Engineer: The target is an archaeal ACT domain-containing protein: MEREFSVKLEDSPGELARVTDVLQKDGVNLRTIAIEHYAKVVRVITSDPEKARQNLTESDMMFSERDLLVAKLKNGPGELARVSRALAEEGVNIDSAYMIDKDSTYVHMALAVSDENKAMKILKL

The starting design is a 66-residue minibinder: SKIIPGLFGDISDSEAVVERVKPYVSPELAEELRKALEEAEKYGFGAKAMVPVFEVLDKVLEELDN

Structure prediction before any mutation:
Amino acid sequence: MEREFSVKLEDSPGELARVTDVLQKDGVNLRTIAIEHYAKVVRVITSDPEKARQNLTESDMMFSERDLLVAKLKNGPGELARVSRALAEEGVNIDSAYMIDKDSTYVHMALAVSDENKAMKILKL
Amino acid sequence: SKIIPGLFGDISDSEAVVERVKPYVSPELAEELRKALEEAEKYGFGAKAMVPVFEVLDKVLEELDN
């Protein structure tokens, strides 16, 4: 399991840098990032969710969290499409998707899904 | 150490999805993604309608490999 943080961006210059600086306090690293310009949020996966939560809370930031399923996919063409098709056959949506790690053998994808229990069964997690 | 760009965090903001991908792929692949998202939108971004989007995103992942 991985943890997604969604942090609200205020409409001012340098806001993204401020948010990322807060998230990274005390040695927290950002593993992946998605900036949603129209929704005005930044979504991140960090190396230390407990400390990231503390950092955000202490800085009085507006944020939410959700769990992500980690799918370990063979590193080859079409593997993400295969996963999406398997979930679609059972009516499970993928609401967010992040590549969090890759090596010569595997790609690790972090996924927010509409039905975690069904997705875990389908993906054999 | 490196920060990996996310593929998407909110599919209903499909312009943001395309803009996030653009720096890492050919203009042709970015347009392919835009078209797949436009088609998926016609069906409310339903799970089956999103499969072609994920087929394009698979290609995006391959270009992030370079």

Where do they meet?

Analyst: The binder's N-terminal loop lies between target strands around Thr32 and Ala97. Its first helix reaches target Glu36, and its third lies against the target helix carrying Leu80 and Arg85. All structures and binding effects here are computed predictions, not laboratory measurements.

Engineer: The first step is Gly6→Lys, in that binder loop. The glycine's backbone hydrogen-bonds to target Thr32 and Ile33. Is binding better afterward, or not?

Analyst: It's predicted to be worse, so the start remains our baseline, the best design so far. No reliable pose emerges; a long side chain may not fit so close to the target strand.

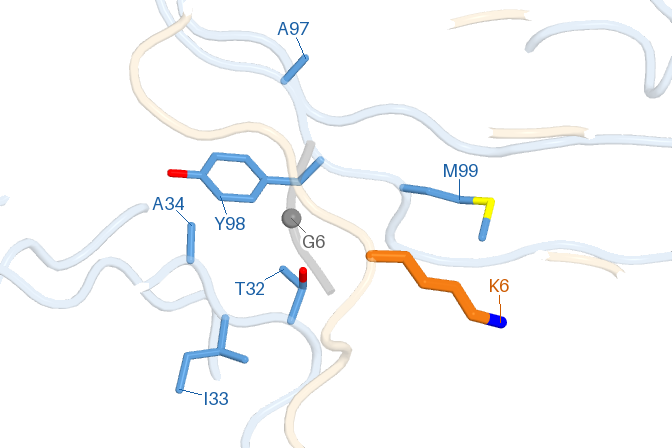
Gly6→Lys on the earlier pose near target Thr32 and Ile33, with the old residue gray, the new orange and target residues blue. These views use one predicted model apiece and draw its polar contacts as dashes; the discussion ignores those that don't recur across predictions.

Engineer: Imagine Gly6→Lys + Gly9→His + Asp13→Asn + Leu61→Met. Further along the loop, Gly9 bonds to target Glu36 and Arg43, and Asp13 to target Tyr38. Third-helix Leu61 rests on target Leu80 and Met99. How would affinity compare?

Analyst: Predicted affinity is far lower, with no dependable pose. The extra edits seem to compound the harm of Lys6, though their shares are unknown.

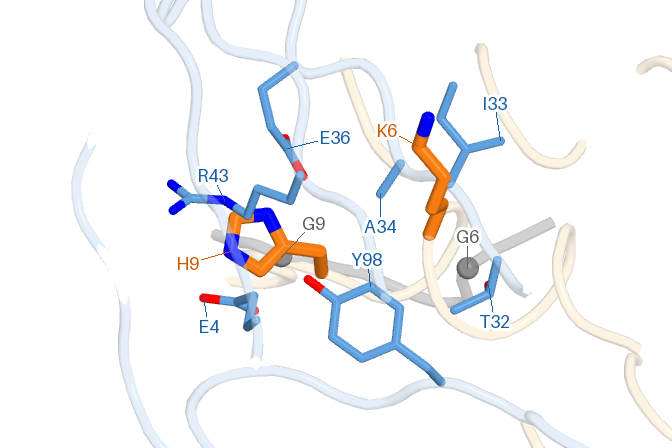
Gly9→His and Gly6→Lys on the earlier pose, near target Thr32, Glu36 and Arg43.

Engineer: Loop residue Ile3 touches target Leu30 and Thr32, while Asp65, ending the third helix, salt-bridges target Lys102. True or false: Ile3→Asn + Asp65→Pro costs some binding.

Analyst: False; predicted binding gains greatly, and this becomes the baseline. Asn3 bonds to target Arg31's backbone and touches target Ile100, and binder Leu7 gains a backbone bond with target Met99. Pro65 loses the salt bridge. Better loop pairing may be responsible, but neither edit is isolated.

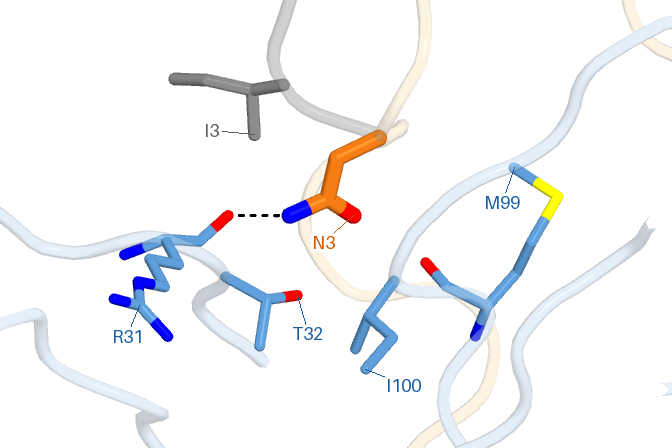
Ile3→Asn near target Arg31 and Ile100, with the old binder laid onto the new pose.

Engineer: Loop residue Ile11 pairs backbones with target Asp95 and leans on target Ser96 and Ala97. True or false: Ile11→Leu changes binding very little.

Analyst: False; modelled binding improves, and Leu11 is carried forward. It keeps the backbone bond but loses the packing, so the contacts don't explain the gain.

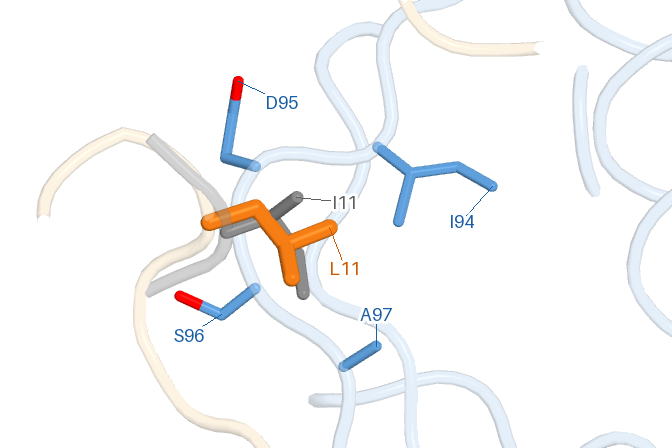
Ile11→Leu beside target Asp95, Ser96 and Ala97.

Engineer: Gly46, just before the binder's third helix, grazes target Asn93. With Gly46→Asp, would the binder hold on more firmly?

Analyst: No, about as firmly in the prediction, so the baseline stays. Aspartate also only brushes that residue, suggesting a peripheral position.

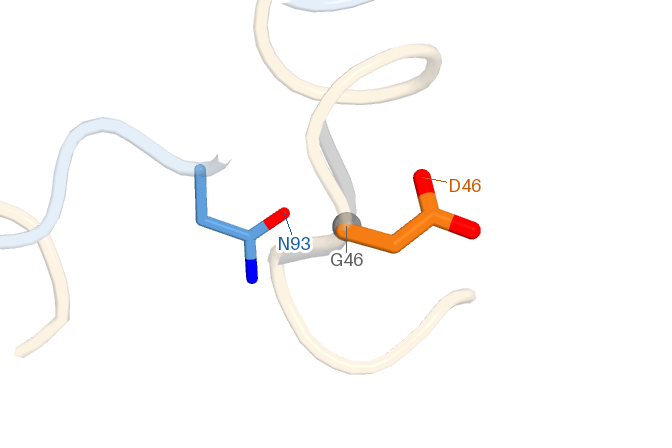
Gly46→Asp beside target Asn93.

Engineer: Next is Leu11→Arg + Asp13→His + Phe54→Ile + Leu64→Val. Leu11 bonds to target Asp95, and Asp13 to target His37 and Tyr38. In the third helix, Phe54 covers target Leu80, Ser84 and Ile94, and Leu64 meets target Met99 and Lys102. Does this variant hold on as well?

Analyst: No, it's predicted to hold far less well, and its placement is uncertain. Losing an aromatic ring from a largely hydrophobic patch is one possible cause.

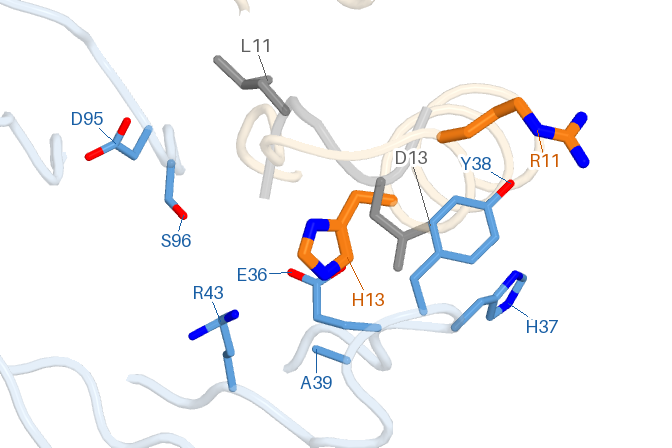
Asp13→His and Leu11→Arg on the earlier pose, near target His37, Tyr38 and Asp95.

Engineer: First-helix Arg20 touches target Ala34, bonds to target Ile35's backbone and salt-bridges target Glu36. Third-helix Val51 meets target Arg85. Is binding better after Arg20→Lys + Val51→Met?

Analyst: No, it's computed to be far worse. Met51 adds contact with target Ala88, but Lys20 keeps only the salt bridge. Arginine's broad, hydrogen-bonding tip may offer more than charge, although methionine could share the blame.

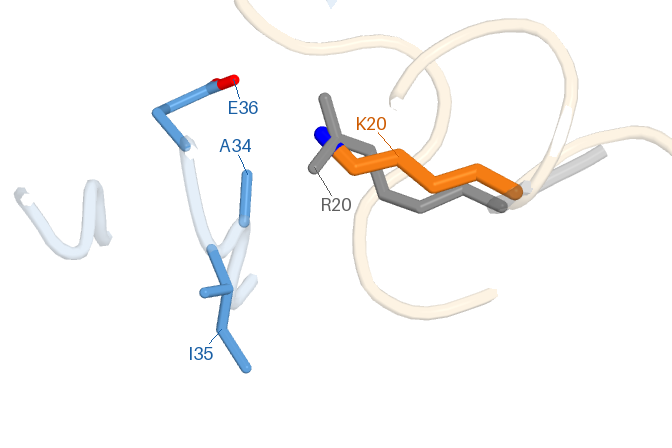
Arg20→Lys beside target Ala34, Ile35 and Glu36.

Engineer: Imagine Leu7→Trp + Leu11→Phe + Phe54→Ile + Leu61→Glu. The loop leucines pair with target Met99 and Asp95, Phe54 covers the patch around target Leu80, and Leu61 touches target Met99. How would affinity compare?

Analyst: Expected affinity is far below the baseline's, without a trustworthy pose. Bulky rings may crowd the loop, while glutamate puts charge against a nonpolar surface.

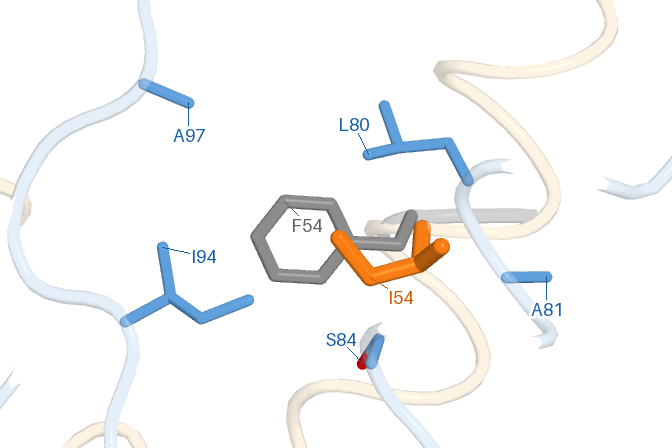
Phe54→Ile on the earlier pose, near target Leu80, Ser84 and Ile94.

Engineer: Binder Ser1 has no stable partner, Leu7 pairs with target Met99, loop residue Asp10 salt-bridges target Arg43, and Arg20 grips target Ala34 through Glu36. True or false: Ser1→Lys + Leu7→Phe + Asp10→Tyr + Arg20→Trp costs binding.

Analyst: True, the predicted loss is large. None of the new residues holds a steady target contact. Trading salt-bridging side chains for aromatic ones plausibly unseats this region.

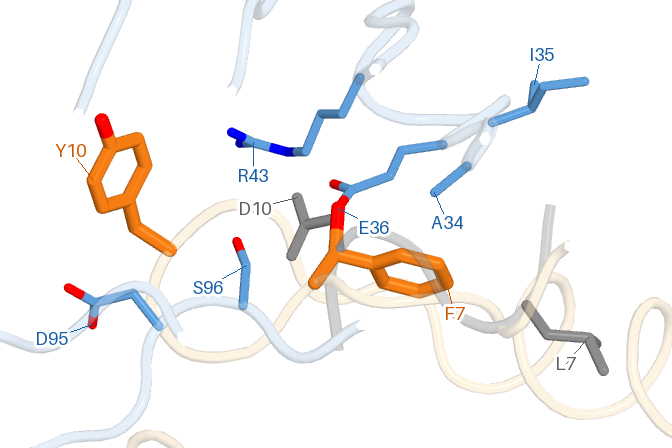
Leu7→Phe and Asp10→Tyr with target Glu36 and Arg43, the old binder laid onto the new pose.

Engineer: Consider Asp13→Ser + Gly46→Glu + Leu64→Val + Asn66→Gln. Asp13 lies against target Glu36 through Tyr38, Gly46 grazes target Asn93, Leu64 meets target Met99 and Lys102, and terminal Asn66 contacts target Lys102 and Asp103. True or false: binding changes very little.

Analyst: True, as modelled, so the baseline stands. Ser13 bonds to target Glu36, Glu46 stays marginal, and Val64 and Gln66 keep their predecessors' partners. These positions seem tolerant, though effects could cancel.

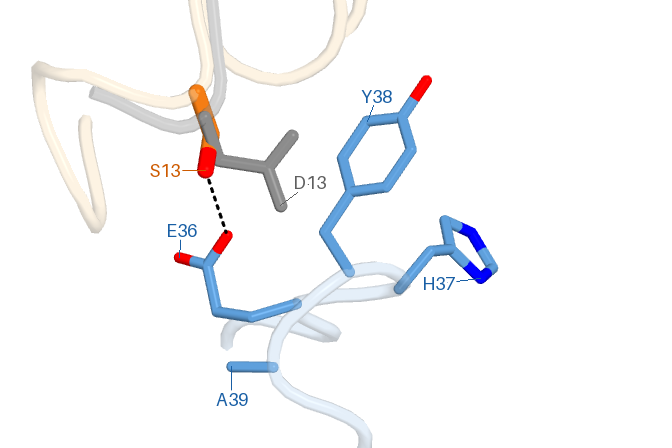
Asp13→Ser beside target Glu36, His37 and Tyr38.

Engineer: In the binder loop, Gly9, Asp10, Leu11 and Asp13 engage target Ala97, Arg43, Asp95 and Tyr38, respectively. Would Gly9→Leu + Asp10→Glu + Leu11→Trp + Asp13→Ser hold on more firmly?

Analyst: No, far less firmly by prediction, with no convincing pose. Added bulk may keep the loop's backbone from approaching the target strand closely enough to pair.

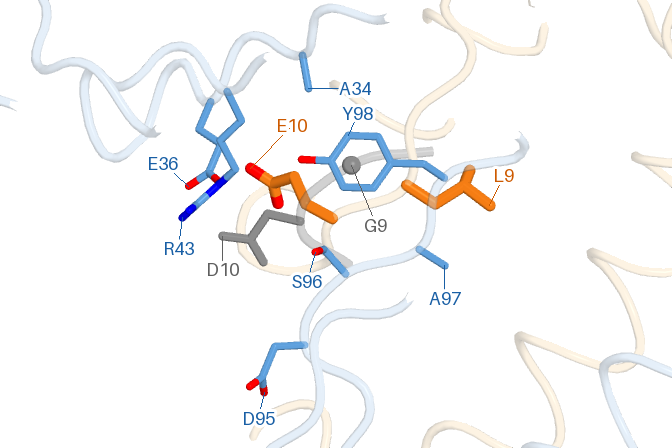
Asp10→Glu and Gly9→Leu near target Glu36, Arg43 and Ala97.

Engineer: Binder Leu11 pairs with target Asp95 and Leu61 touches target Met99, while Gly46 and Pro65 skim target Asn93 and Lys102. Does Leu11→Val + Gly46→Arg + Leu61→Met + Pro65→Asp hold on as well as the baseline?

Analyst: No, its computed hold is far weaker, and the pose is unresolved. Valine branches near the backbone like the less favored isoleucine at position 11, which might contribute.

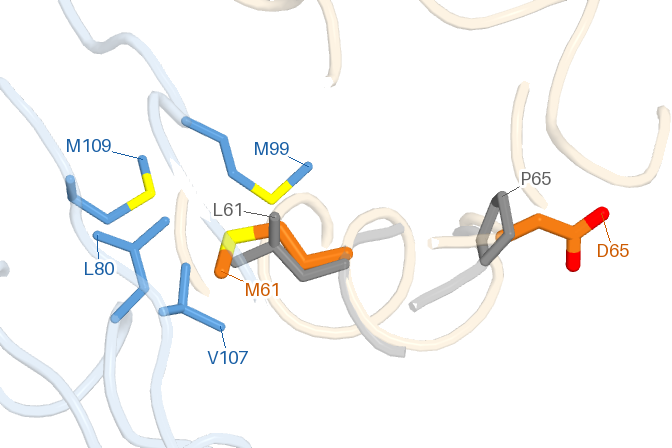
Leu61→Met and Pro65→Asp with target Leu80, Met99 and Met109.

Engineer: Binder Gly6 still bonds to target Thr32 and Ile33, and Asn66 to target Lys102. Is binding better after Gly6→Lys + Asn66→Val, or not?

Analyst: It's predicted to be far worse. Lys6 loses those backbone bonds, and neighboring Leu7 loses its bond to target Met99. Val66 touches target Lys102 and Asp103 without hydrogen bonding. Lys6 is the likelier culprit, since it also hurts alone.

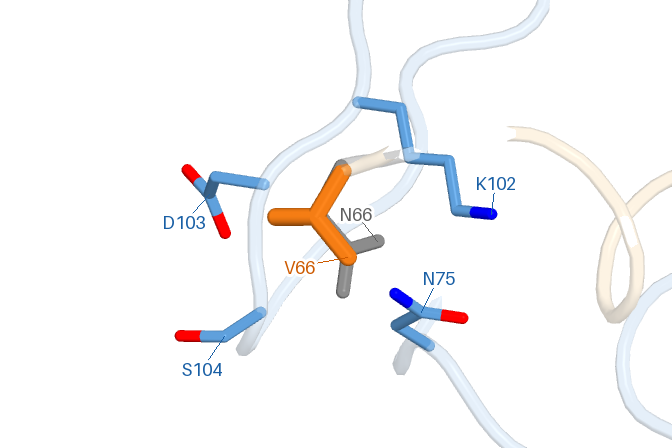
Asn66→Val beside target Lys102 and Asp103.

Engineer: Imagine Gly6→Ser + Lys48→Thr + Met50→Ile + Leu61→Gln. Besides that same glycine, this changes third-helix Lys48 and Met50, which brush target Ala88 and Ser84, and Leu61, which rests on target Met99. How would affinity compare?

Analyst: Modelled affinity is far lower, with no reliable placement. Even serine may be too much at position 6, or polar Gln61 may suit its hydrophobic surroundings poorly.

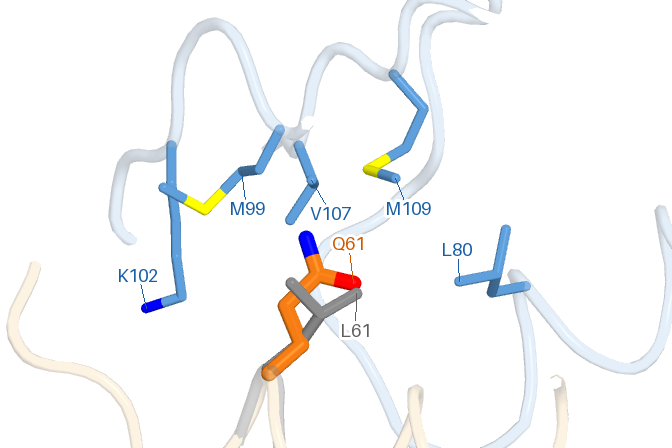
Leu61→Gln on the earlier pose, near target Leu80, Met99 and Met109.

Engineer: In the current baseline, Asn3 has no steady contact and Pro65 hardly reaches target Lys102. True or false: Asn3→Phe + Pro65→Asp costs binding.

Analyst: True, predicted binding falls. Asp65 regains its salt bridge, but binder Leu64 loses a backbone bond to target Lys102, and Phe3 only skims target Leu30 and Arg31. Position 3 may prefer a small polar residue.

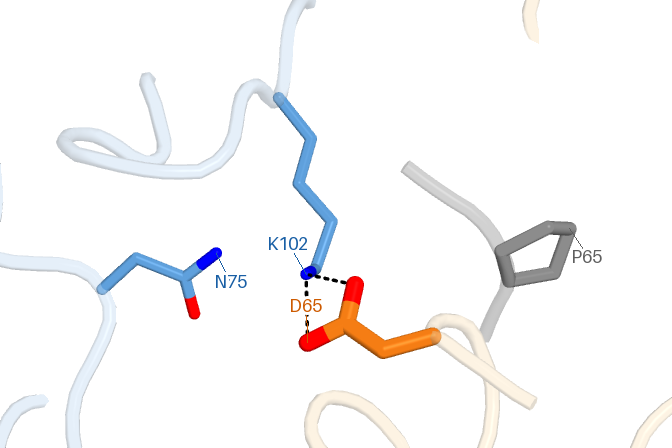
Pro65→Asp beside target Asn75 and Lys102.

Engineer: First-helix Ser14 and Glu15 lightly touch target Tyr38, as third-helix Leu57 and Pro65 do target Leu80 and Lys102. True or false: Ser14→Pro + Glu15→Lys + Leu57→Met + Pro65→Asp changes binding very little.

Analyst: False; predicted binding improves, giving a new baseline. Pro14 stays marginal, Lys15 meets target His37, and Met57 settles against target Leu80. Asp65 bonds to target Asn75 and salt-bridges target Lys102. Binder Ser1 and Asn3 gain bonds to target Lys102 and Asp101. Together these may outweigh the packing that binder Leu61 and Leu64 lose on target Met99.

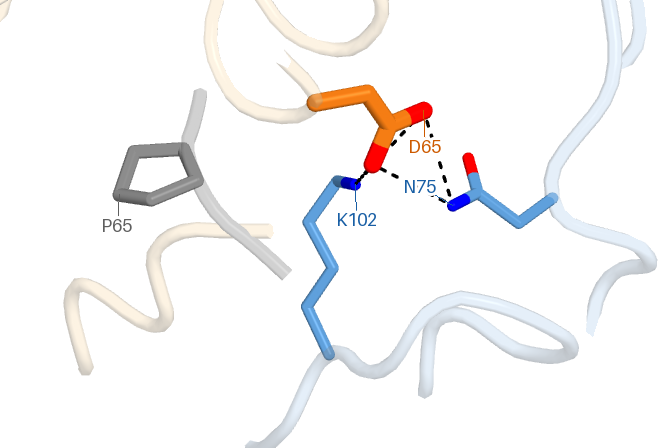
Pro65→Asp near target Asn75 and Lys102, with the old binder laid onto the new pose.

Engineer: Binder Pro14 grazes target Tyr38, and third-helix Asp58 bonds to the backbone of target Glu79, Leu80 and Ala81. Would Pro14→Ala + Asp58→Glu hold on more firmly?

Analyst: No, far less firmly in the prediction. Ala14 has no stable contact, and Glu58 merely brushes target Lys8, suggesting a displaced binder. Aspartate probably caps the start of the target helix, accepting hydrogen bonds from exposed backbone NH groups, and glutamate may be too long for that. The edits aren't separated, however.

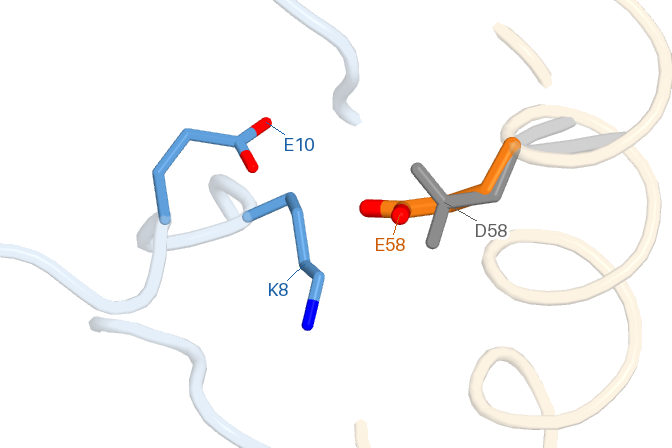
Asp58→Glu near target Lys8 and Glu10, with the old binder laid onto the new pose.

Engineer: Which design is best overall?

Analyst: The one carrying Ile3→Asn + Ile11→Leu + Ser14→Pro + Glu15→Lys + Leu57→Met, with position 65 back at aspartate. It has a confidently modelled interface and is predicted to bind far better than the start: SKNIPGLFGDLSDPKAVVERVKPYVSPELAEELRKALEEAEKYGFGAKAMVPVFEVMDKVLEELDN

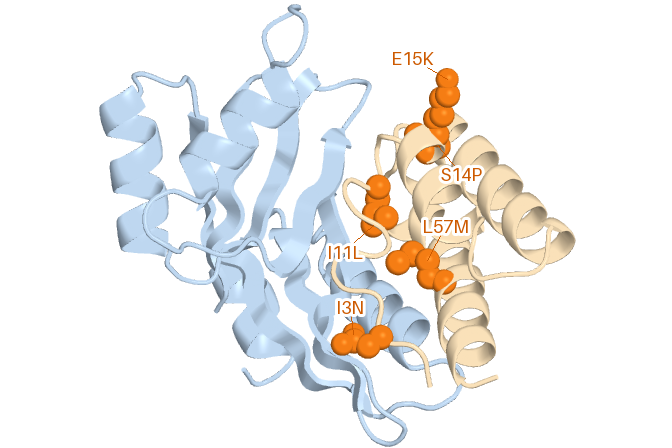
The final complex, with the target pale blue, the binder pale orange and side chains that differ from the start as orange spheres.

Engineer: What does this target want from a binder?

Analyst: The predictions favor a loop whose backbone pairs with target Asp95, Ala97 and Met99, using glycine at binder positions 6 and 9 and leucine at 7 and 11. Around it, they favor polar partners: binder Asn3 for target Asp101, binder Asp10 for target Arg43, and binder Arg20 for target Ile35 and Glu36.

On the binder's third helix, they favor hydrophobic Phe54, Met57 and Leu61 around target Leu80, a short acidic Asp58 at the start of the target helix, and acidic Glu55 and Asp65 opposite target Arg85 and Lys102. Binder position 46 tolerates an acid.

Only Gly6 over lysine and Leu11 over isoleucine are preferences isolated by single edits; the rest are inferred from contacts and combined changes. With that caution, the predictions argue against adding bulk to the pairing loop, replacing Arg20, lengthening Asp58, shrinking Phe54 or putting a polar residue in place of Leu61.